# A nanobody on the helical face of an LprI domain protein

An arginine on one of the target's helices hydrogen-bonded to the backbone of the nanobody's CDR3 loop, amid a mix of charged, polar and hydrophobic side chains. The target was a lysozyme inhibitor LprI N-terminal domain-containing protein from Enterobacterales. All structures and outcomes here were computed rather than measured, with each edit's effect inferred from the predicted interface.

Target sequence: MKTKIISFTLLMLLSFSGGAALNQNESKQLSDINSRSNNKVTDALKELDKAEVAQVDNNPEMKKQISDLRASWDVMINKKCQLETFESNGTDAKTADFNQCLAKEYLKETEYFNGMLP

Starting nanobody: EVQLLESGGGEVQPGGSLRLSCAASGFIFDISTMSWYRQAPGKQREWVSTINRDGSTEYAESVKGRFTISRDNAKNTLYLQMSSLRAEDTAVYYCAKPLGAGVDPRSGEYHYWGQGTLVTVKP

Backbone model:
């Protein structure tokens, strides 16, 4: 069975706890890390929504095509990030690793929509 | 910006009916998945119903046959028709939109939320 390793910083905190399970301070630190990573994804998706709406507003005749691209791209991003973070499955690092992948990919999609001419 | 504004809540007797509305703006409504959630006092928010971008609908088992989700794309408005109301349906009801197409509409994560509208079913 492969041991999934969270970041060196987080593993050092686990070592200082002296046990196999996270203590309350380490559990709070993990929760904070996961919460911040969730917020990054939320912010990235909000910017993506703005970029998509702007493109539809500028090109209303392409509303269906733009919206279909967005829907397909978002689904692909989820599958890609599941693949890229597969080795984090079952570890404390999974949530943050997955969210970092999502945020990066949604930024690329946003840059695409922002770069389209009116 | 995305805005979701719920209305139509109130007090009702058991067995009664209410229709909730959610006025939506700031996104492409007619191709968006939309959901209703609810949160009873002291409980976690729970999924109630979803209408998908293809028009198909899904319901929590506790509301099947009593609630109907629908929308009017011309008015950018989501509806929840509630009938045969019970005391356990008492909750704040939220209109919700997943932020992206890859977001599971039943997950409760990565959603825009309205402010909620209170439904009280008197015992």
């Amino acid at each position: 069975m492969k041991t999934k390793i969270i970041s060196f910083t987080l593993l050092m905190l686990l070592s200082f706890s002296g046990g196999a399970a996270l203590n309350q301070n380490e559990s709070k630190q993990l929760s904070d890390i996961n919460s911040r990573s969730n917020n990054k994804v939320t912010d990235a998706l909000k910017e993506l929504d703005k970029a998509e709406v702007a493109q539809v507003d500028n090109n209303p005749e392409m509303k269906k095509q733009i919206s279909d691209l967005r829907a397909s791209w978002d689904v692909m991003i989820n599958k890609k990030c599941q693949l890229e973070t597969f080795e984090s499955n079952g570890t404390d690092a999974k949530t943050a690793d997955f969210n970092q992948c999502l945020a990066k990919e949604y930024l690329k999609e946003t840059e695409y929509f922002n770069g389209m001419l009116p | 910006e995305v805005q979701l504004l719920e209305s139509g809540g109130g007090e009702v007797q058991p067995g009664g009916s209410l229709r909730l509305s959610c006025a939506a703006s700031g996104f492409i409504f007619d191709i968006s998945t939309m959901s209703w959630y609810r949160q009873a006092p002291g409980k976690q928010r729970e999924w109630v119903s979803t209408i998908n971008r293809d028009g198909s609908t899904e319901y929590a088992e506790s509301v099947k046959g009593r609630f109907t989700i629908s929308r009017d794309n011309a008015k950018n408005t989501l509806y929840l028709q509630m009938s045969s109301l019970r005391a356990e349906d008492t909750a704040v009801y939220y209109c919700a939109k997943p932020l992206g197409a890859g977001v599971d509409p039943r997950s409760g994560e990565y959603h825009y939320w309205g402010q909620g509208t209170l439904v009280t079913v008197k015992p």

Each variant carried one edit to the parent, meaning the best design so far. An edit was carried forward only if its variant outranked that parent.

## CDR2 and the middle of CDR3

R53D reversed the charge of CDR2's Arg53, which formed a salt bridge with the target's Asp68. Versus the parent, this variant was predicted to be the weaker binder. It could not be placed reliably on the target, so its contacts were unknown, but an aspartate facing another aspartate would plausibly turn attraction into repulsion.

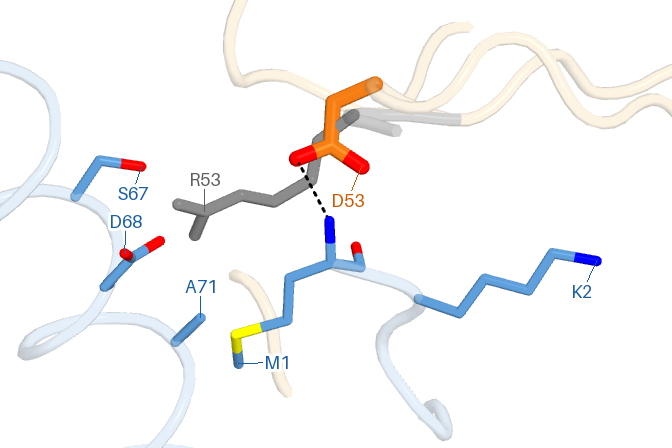
R53D, with the old side chain in gray, the new one in orange, and target residues including Ser67, Asp68 and Ala71 in blue. Only one of the repeated predictions is pictured each time, with dashes for its possible hydrogen bonds; some don't hold up in repeat predictions, and the text doesn't count them.

G102Q added a polar side chain to CDR3 at Gly102, which only grazed the target's Asp74 and Asn78. Predicted binding held about level, and the parent stayed. Gln102 lay against both residues and neighbouring Val75, but the binder's Ala101 lost its backbone hydrogen bond to Asp74, and its Arg53 came near the target's like-charged Lys64. Gains and costs may have cancelled.

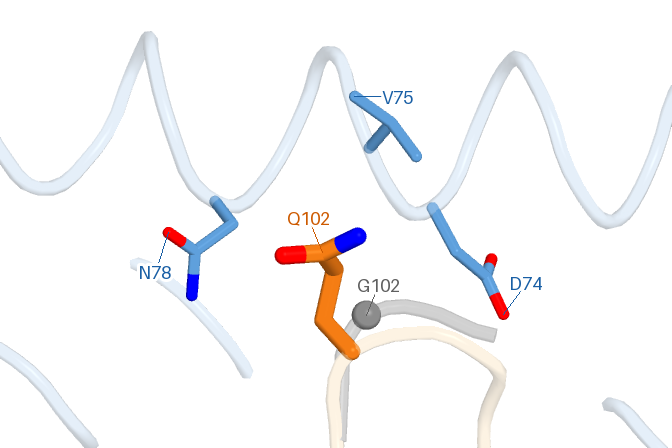
G102Q beside target residues Asp74, Val75 and Asn78.

G102I put a branched hydrophobic residue in place of the same lightly engaged glycine. The computed effect on binding was roughly neutral. Ile102 covered the same target residues as glutamine had, and the binder's Ala101 again lost its hydrogen bond. Polar or not, the added side chain seemed to buy packing at that bond's expense.

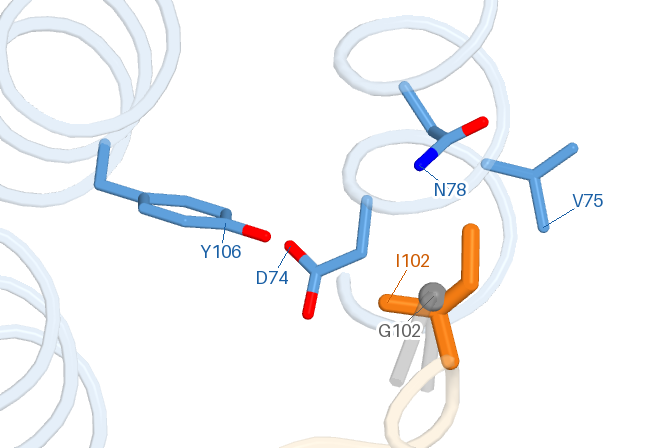
G102I with target residues Asp74, Val75, Asn78 and Tyr106.

## The base of CDR3 and the start of CDR1

Y112E replaced the binder's Tyr112, which rested against the target's Lys46 and hydrogen-bonded to its Asp49. Predicted affinity was gained as a result, and this variant became the parent. Glu112 made only slight contact with Lys46, while the binder's Leu99 now packed against that lysine and its Tyr110 against the target's Leu45. A negative charge near the lysine may have helped, since charges attract even without close contact.

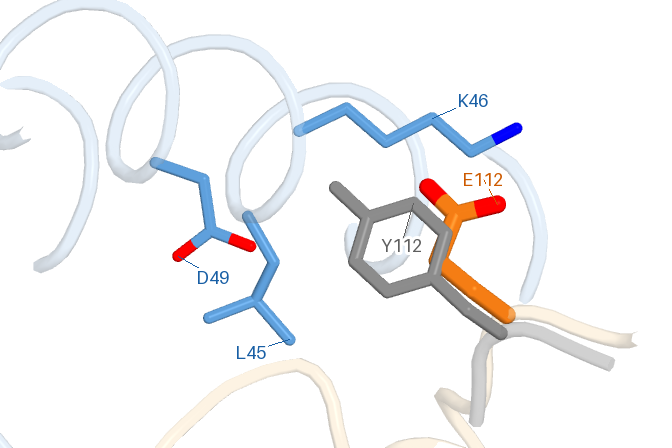
Y112E near target residues Leu45, Lys46 and Asp49.

G26M gave a long side chain to CDR1's Gly26, which just brushed the target's Val53. The variant was predicted to bind far more weakly than the parent. No dependable bound arrangement emerged, so contacts could not explain the drop. Glycine permits backbone angles that other residues resist, and the loop may have needed them.

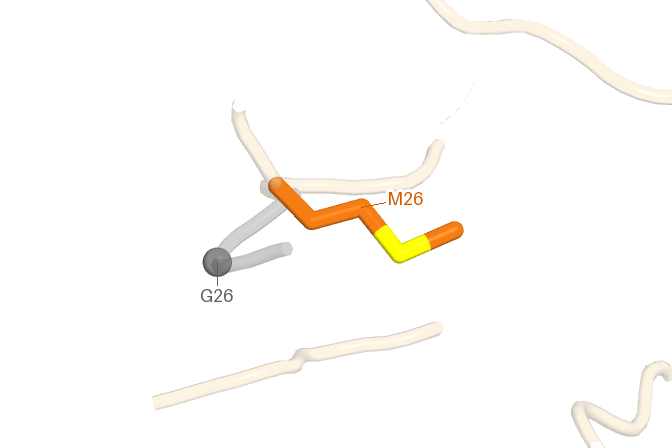
G26M, with no target residue close enough to be drawn.

E112Q removed the charge from the binder's Glu112, at the edge of the target's Lys46, while nearly preserving its shape. Modelled binding worsened. Gln112 still skimmed the lysine, but the binder's Leu99 no longer packed there. With glutamate outranking both tyrosine and glutamine, charge was the likeliest source of its advantage.

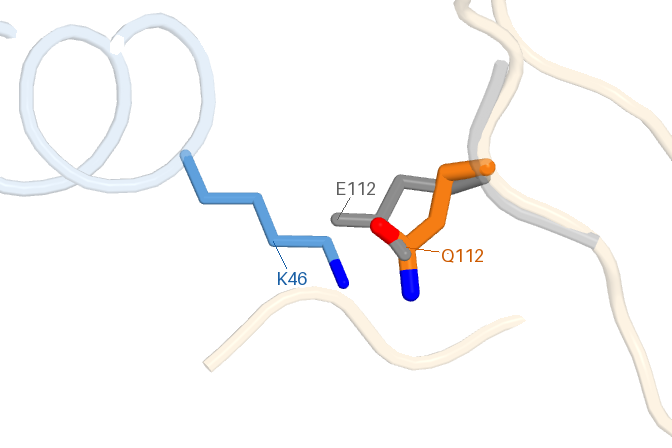
E112Q next to target residue Lys46.

## Across CDR1 and the CDR3 loop

D30N turned CDR1's Asp30, the salt-bridge partner of the target's Lys63, into a neutral amide. The predicted effect on binding was negative. Asn30 had no consistent contact with the target, and the nanobody sat differently, suggesting that the charge pair had helped to fix its orientation.

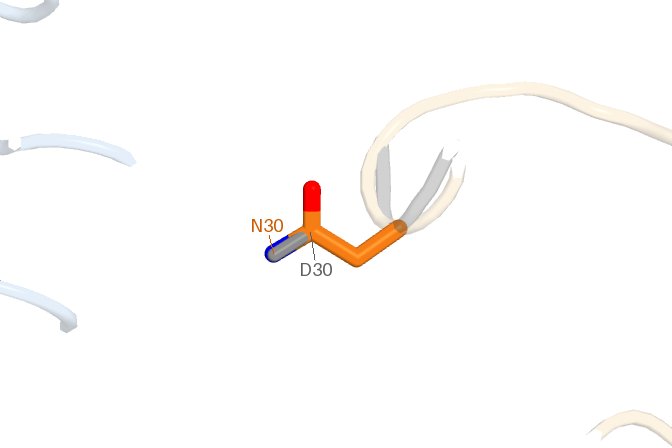
D30N, with the old binder laid onto the new pose and no target residue near enough to be drawn.

V103W placed a large aromatic side chain at CDR3's Val103, which lightly touched the target's Leu45. With this edit, computed affinity was lost. Trp103 reached the target's Leu102. Elsewhere, the binder's Ile28 traded the target's Lys63 for Val53, and its Leu99 lost packing against the target's Lys46. Accommodating the ring may have shifted the rest of the interface unfavorably.

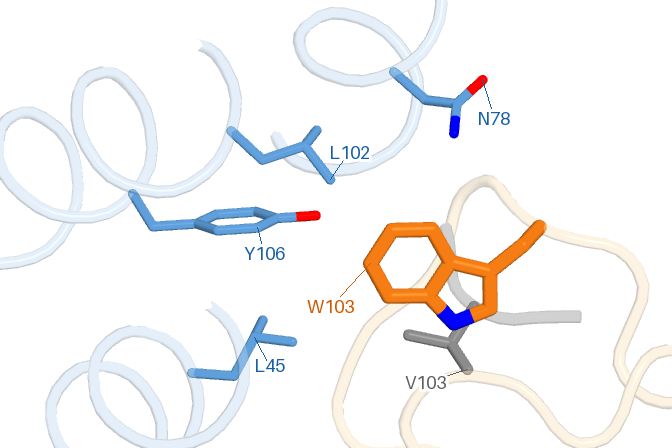
V103W among target residues Leu45, Asn78, Leu102 and Tyr106.

I31G removed the side chain of CDR1's Ile31, which leaned on the target's Ser67. This variant was predicted to be a stronger binder than the parent and took its place. Gly31 scarcely met Ser67, and the binder's Ile28 added packing against the target's Val53. The binder's Leu99 and Tyr110 gave up their packing against the target's Lys46 and Leu45, respectively. The contacts alone did not explain the gain, though less bulk or a freer backbone may have let CDR1 settle better.

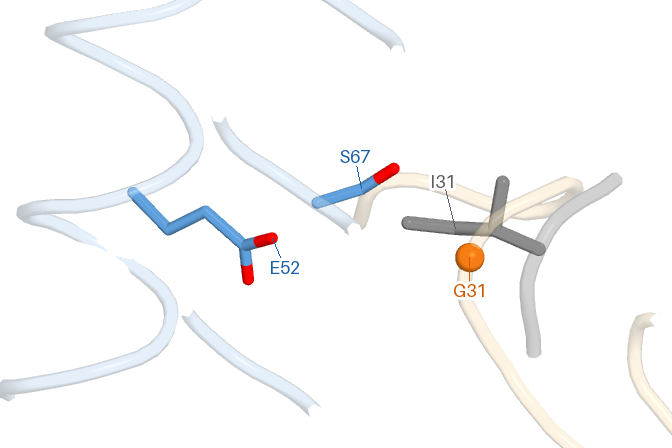
I31G with target residues Glu52 and Ser67.

G100Y introduced a ring at CDR3's Gly100, which lay in glancing contact with the target's Leu45, Arg70 and Asp74. Binding was predicted to worsen. Tyr100 packed against the target's Leu45, Asp74 and Tyr106, but the binder's Leu99 came off the target's Thr42, and its Tyr110 lost both packing and hydrogen bonding to the target's Asn38. The ring probably displaced the loop from its earlier seat.

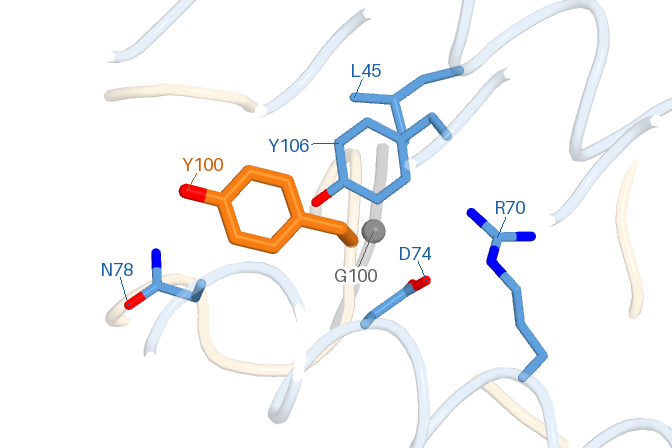
G100Y amid target residues Leu45, Arg70, Asp74 and Tyr106.

I28W enlarged CDR1's Ile28, which nestled among the target's Glu52, Val53, Val56 and Lys63. The modelled effect on binding was strongly negative. The variant had no trustworthy placement on the target. The valines and the carbon stems of the charged residues likely formed a hollow that suited isoleucine but could not hold tryptophan.

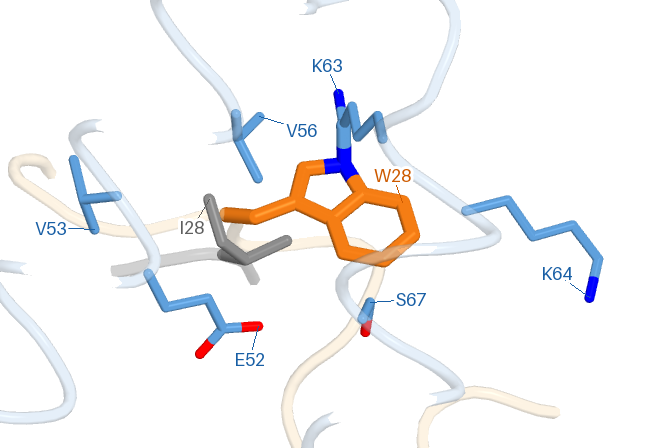
I28W with target residues including Glu52, Val53, Val56 and Lys63.

## The rim at the target's Asn38

Y110Q replaced CDR3's Tyr110, which hydrogen-bonded to the target's Asn38 and Asn99 and lay against its Asn38 and Val41. The edit brought a gain in predicted affinity and was carried forward. Gln110 only skirted the target's Asn38, Val41 and Thr42, and a salt bridge that the parent's Glu112 had by then formed with the target's Lys46 disappeared. These losses did not account for the result. Perhaps the ring had been awkward to accommodate despite its contacts.

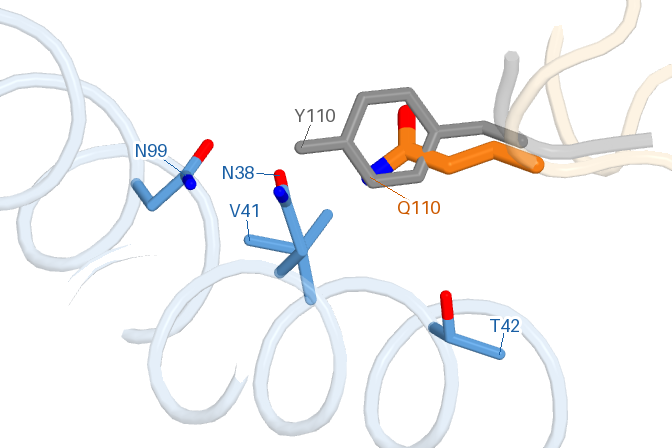
Y110Q beside target residues Asn38, Val41, Thr42 and Asn99.

## Around the target's Ala71 and Leu45

A101K put a long, positive side chain at CDR3's Ala101, which sat against the target's Ala71 and made a backbone hydrogen bond to its Asp74. Against the parent, this variant was computed to be much the weaker binder. Lys101 kept both interactions and also packed against Asp74, so the contacts offered no clear cause. The space may have favored a small residue, even with an opposite charge nearby.

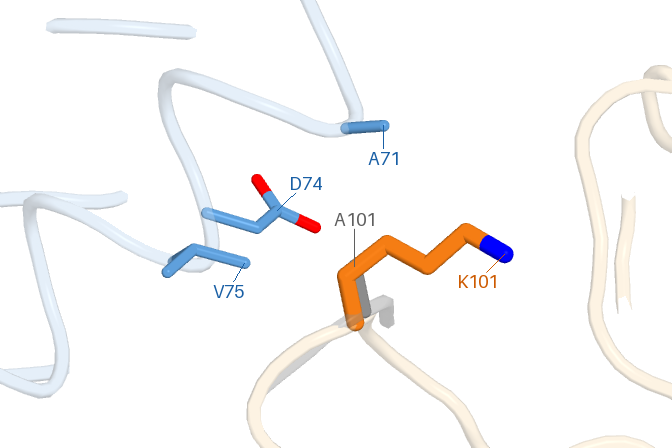
A101K with target residues Ala71, Asp74 and Val75.

R53S shortened the binder's Arg53, which in this parent paired with the target's Asp68 and rested on its Ala71. Predicted binding declined. Ser53 found no lasting partner on the target. Since neutral serine and acidic aspartate both fell short, arginine's positive charge and reach probably mattered in themselves.

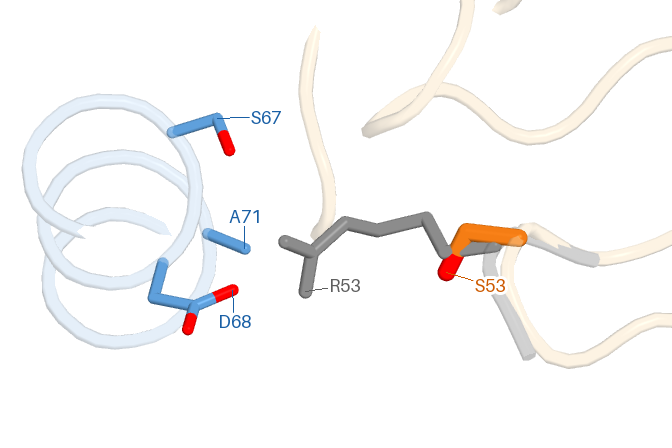
R53S near target residues Ser67, Asp68 and Ala71.

V103Q swapped the binder's Val103, still in faint contact with the target's Leu45, for a longer polar residue. The expected effect on binding was negative. Gln103 grazed the target's Leu45 and Tyr106, and the binder's Gln110 gained packing against the target's Val41, none of which explained the decline. As tryptophan had also ranked lower, compact, branched valine may have supported the loop's shape.

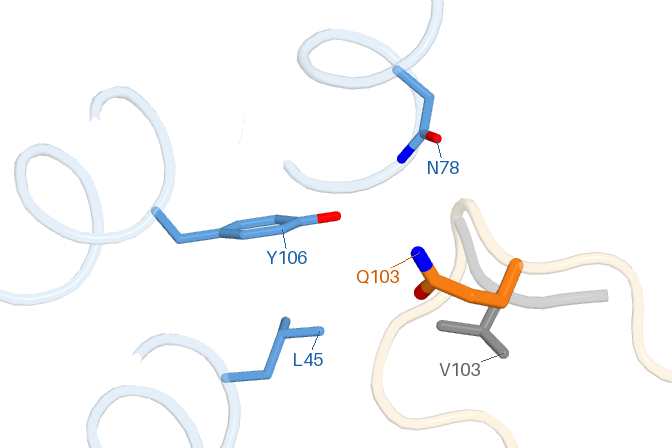
V103Q with target residues Leu45, Asn78 and Tyr106.

## The whole interface

The best design combined I31G, Y110Q and Y112E. Its predicted binding ranked far above that of the starting nanobody, although confidence in its modelled interface was only moderate.

Final nanobody: EVQLLESGGGEVQPGGSLRLSCAASGFIFDGSTMSWYRQAPGKQREWVSTINRDGSTEYAESVKGRFTISRDNAKNTLYLQMSSLRAEDTAVYYCAKPLGAGVDPRSGEQHEWGQGTLVTVKP

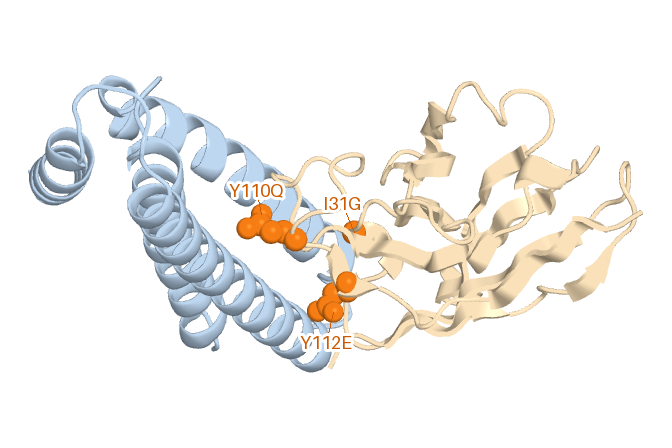
The final complex, with the target in pale blue, the binder in pale orange, and the side chains that differ from the start as orange spheres.

The predictions favored a binder that met this target's charges with opposite ones. Its Asp30 paired with the target's Lys63, and its Arg53 with the target's Asp68. An acid at binder position 112, near the target's Lys46, was also preferred, though it formed no salt bridge in the final model. Modest hydrophobic side chains supplied the packing, with the binder's Ile28 against the target's Val53 and Val56, and its Ala101 against Ala71 while the backbone bonded to Asp74. The binder's Lys97 and Leu99 also carried the interface but were never varied. The lysine paired with the target's Asp49, while the leucine covered the target's Thr42 and Leu45 and offered its backbone to Arg70.

Around these anchors, the predictions favored restraint in the binder: glycine at positions 26, 31 and 100, valine at 103, and glutamine over tyrosine at 110, with no benefit from the larger residues tried at 102. They argued against removing the charges at 30, 53 and 112, and against adding bulk at 26, 28, 100, 101 or 103, even where the larger side chain made new contacts.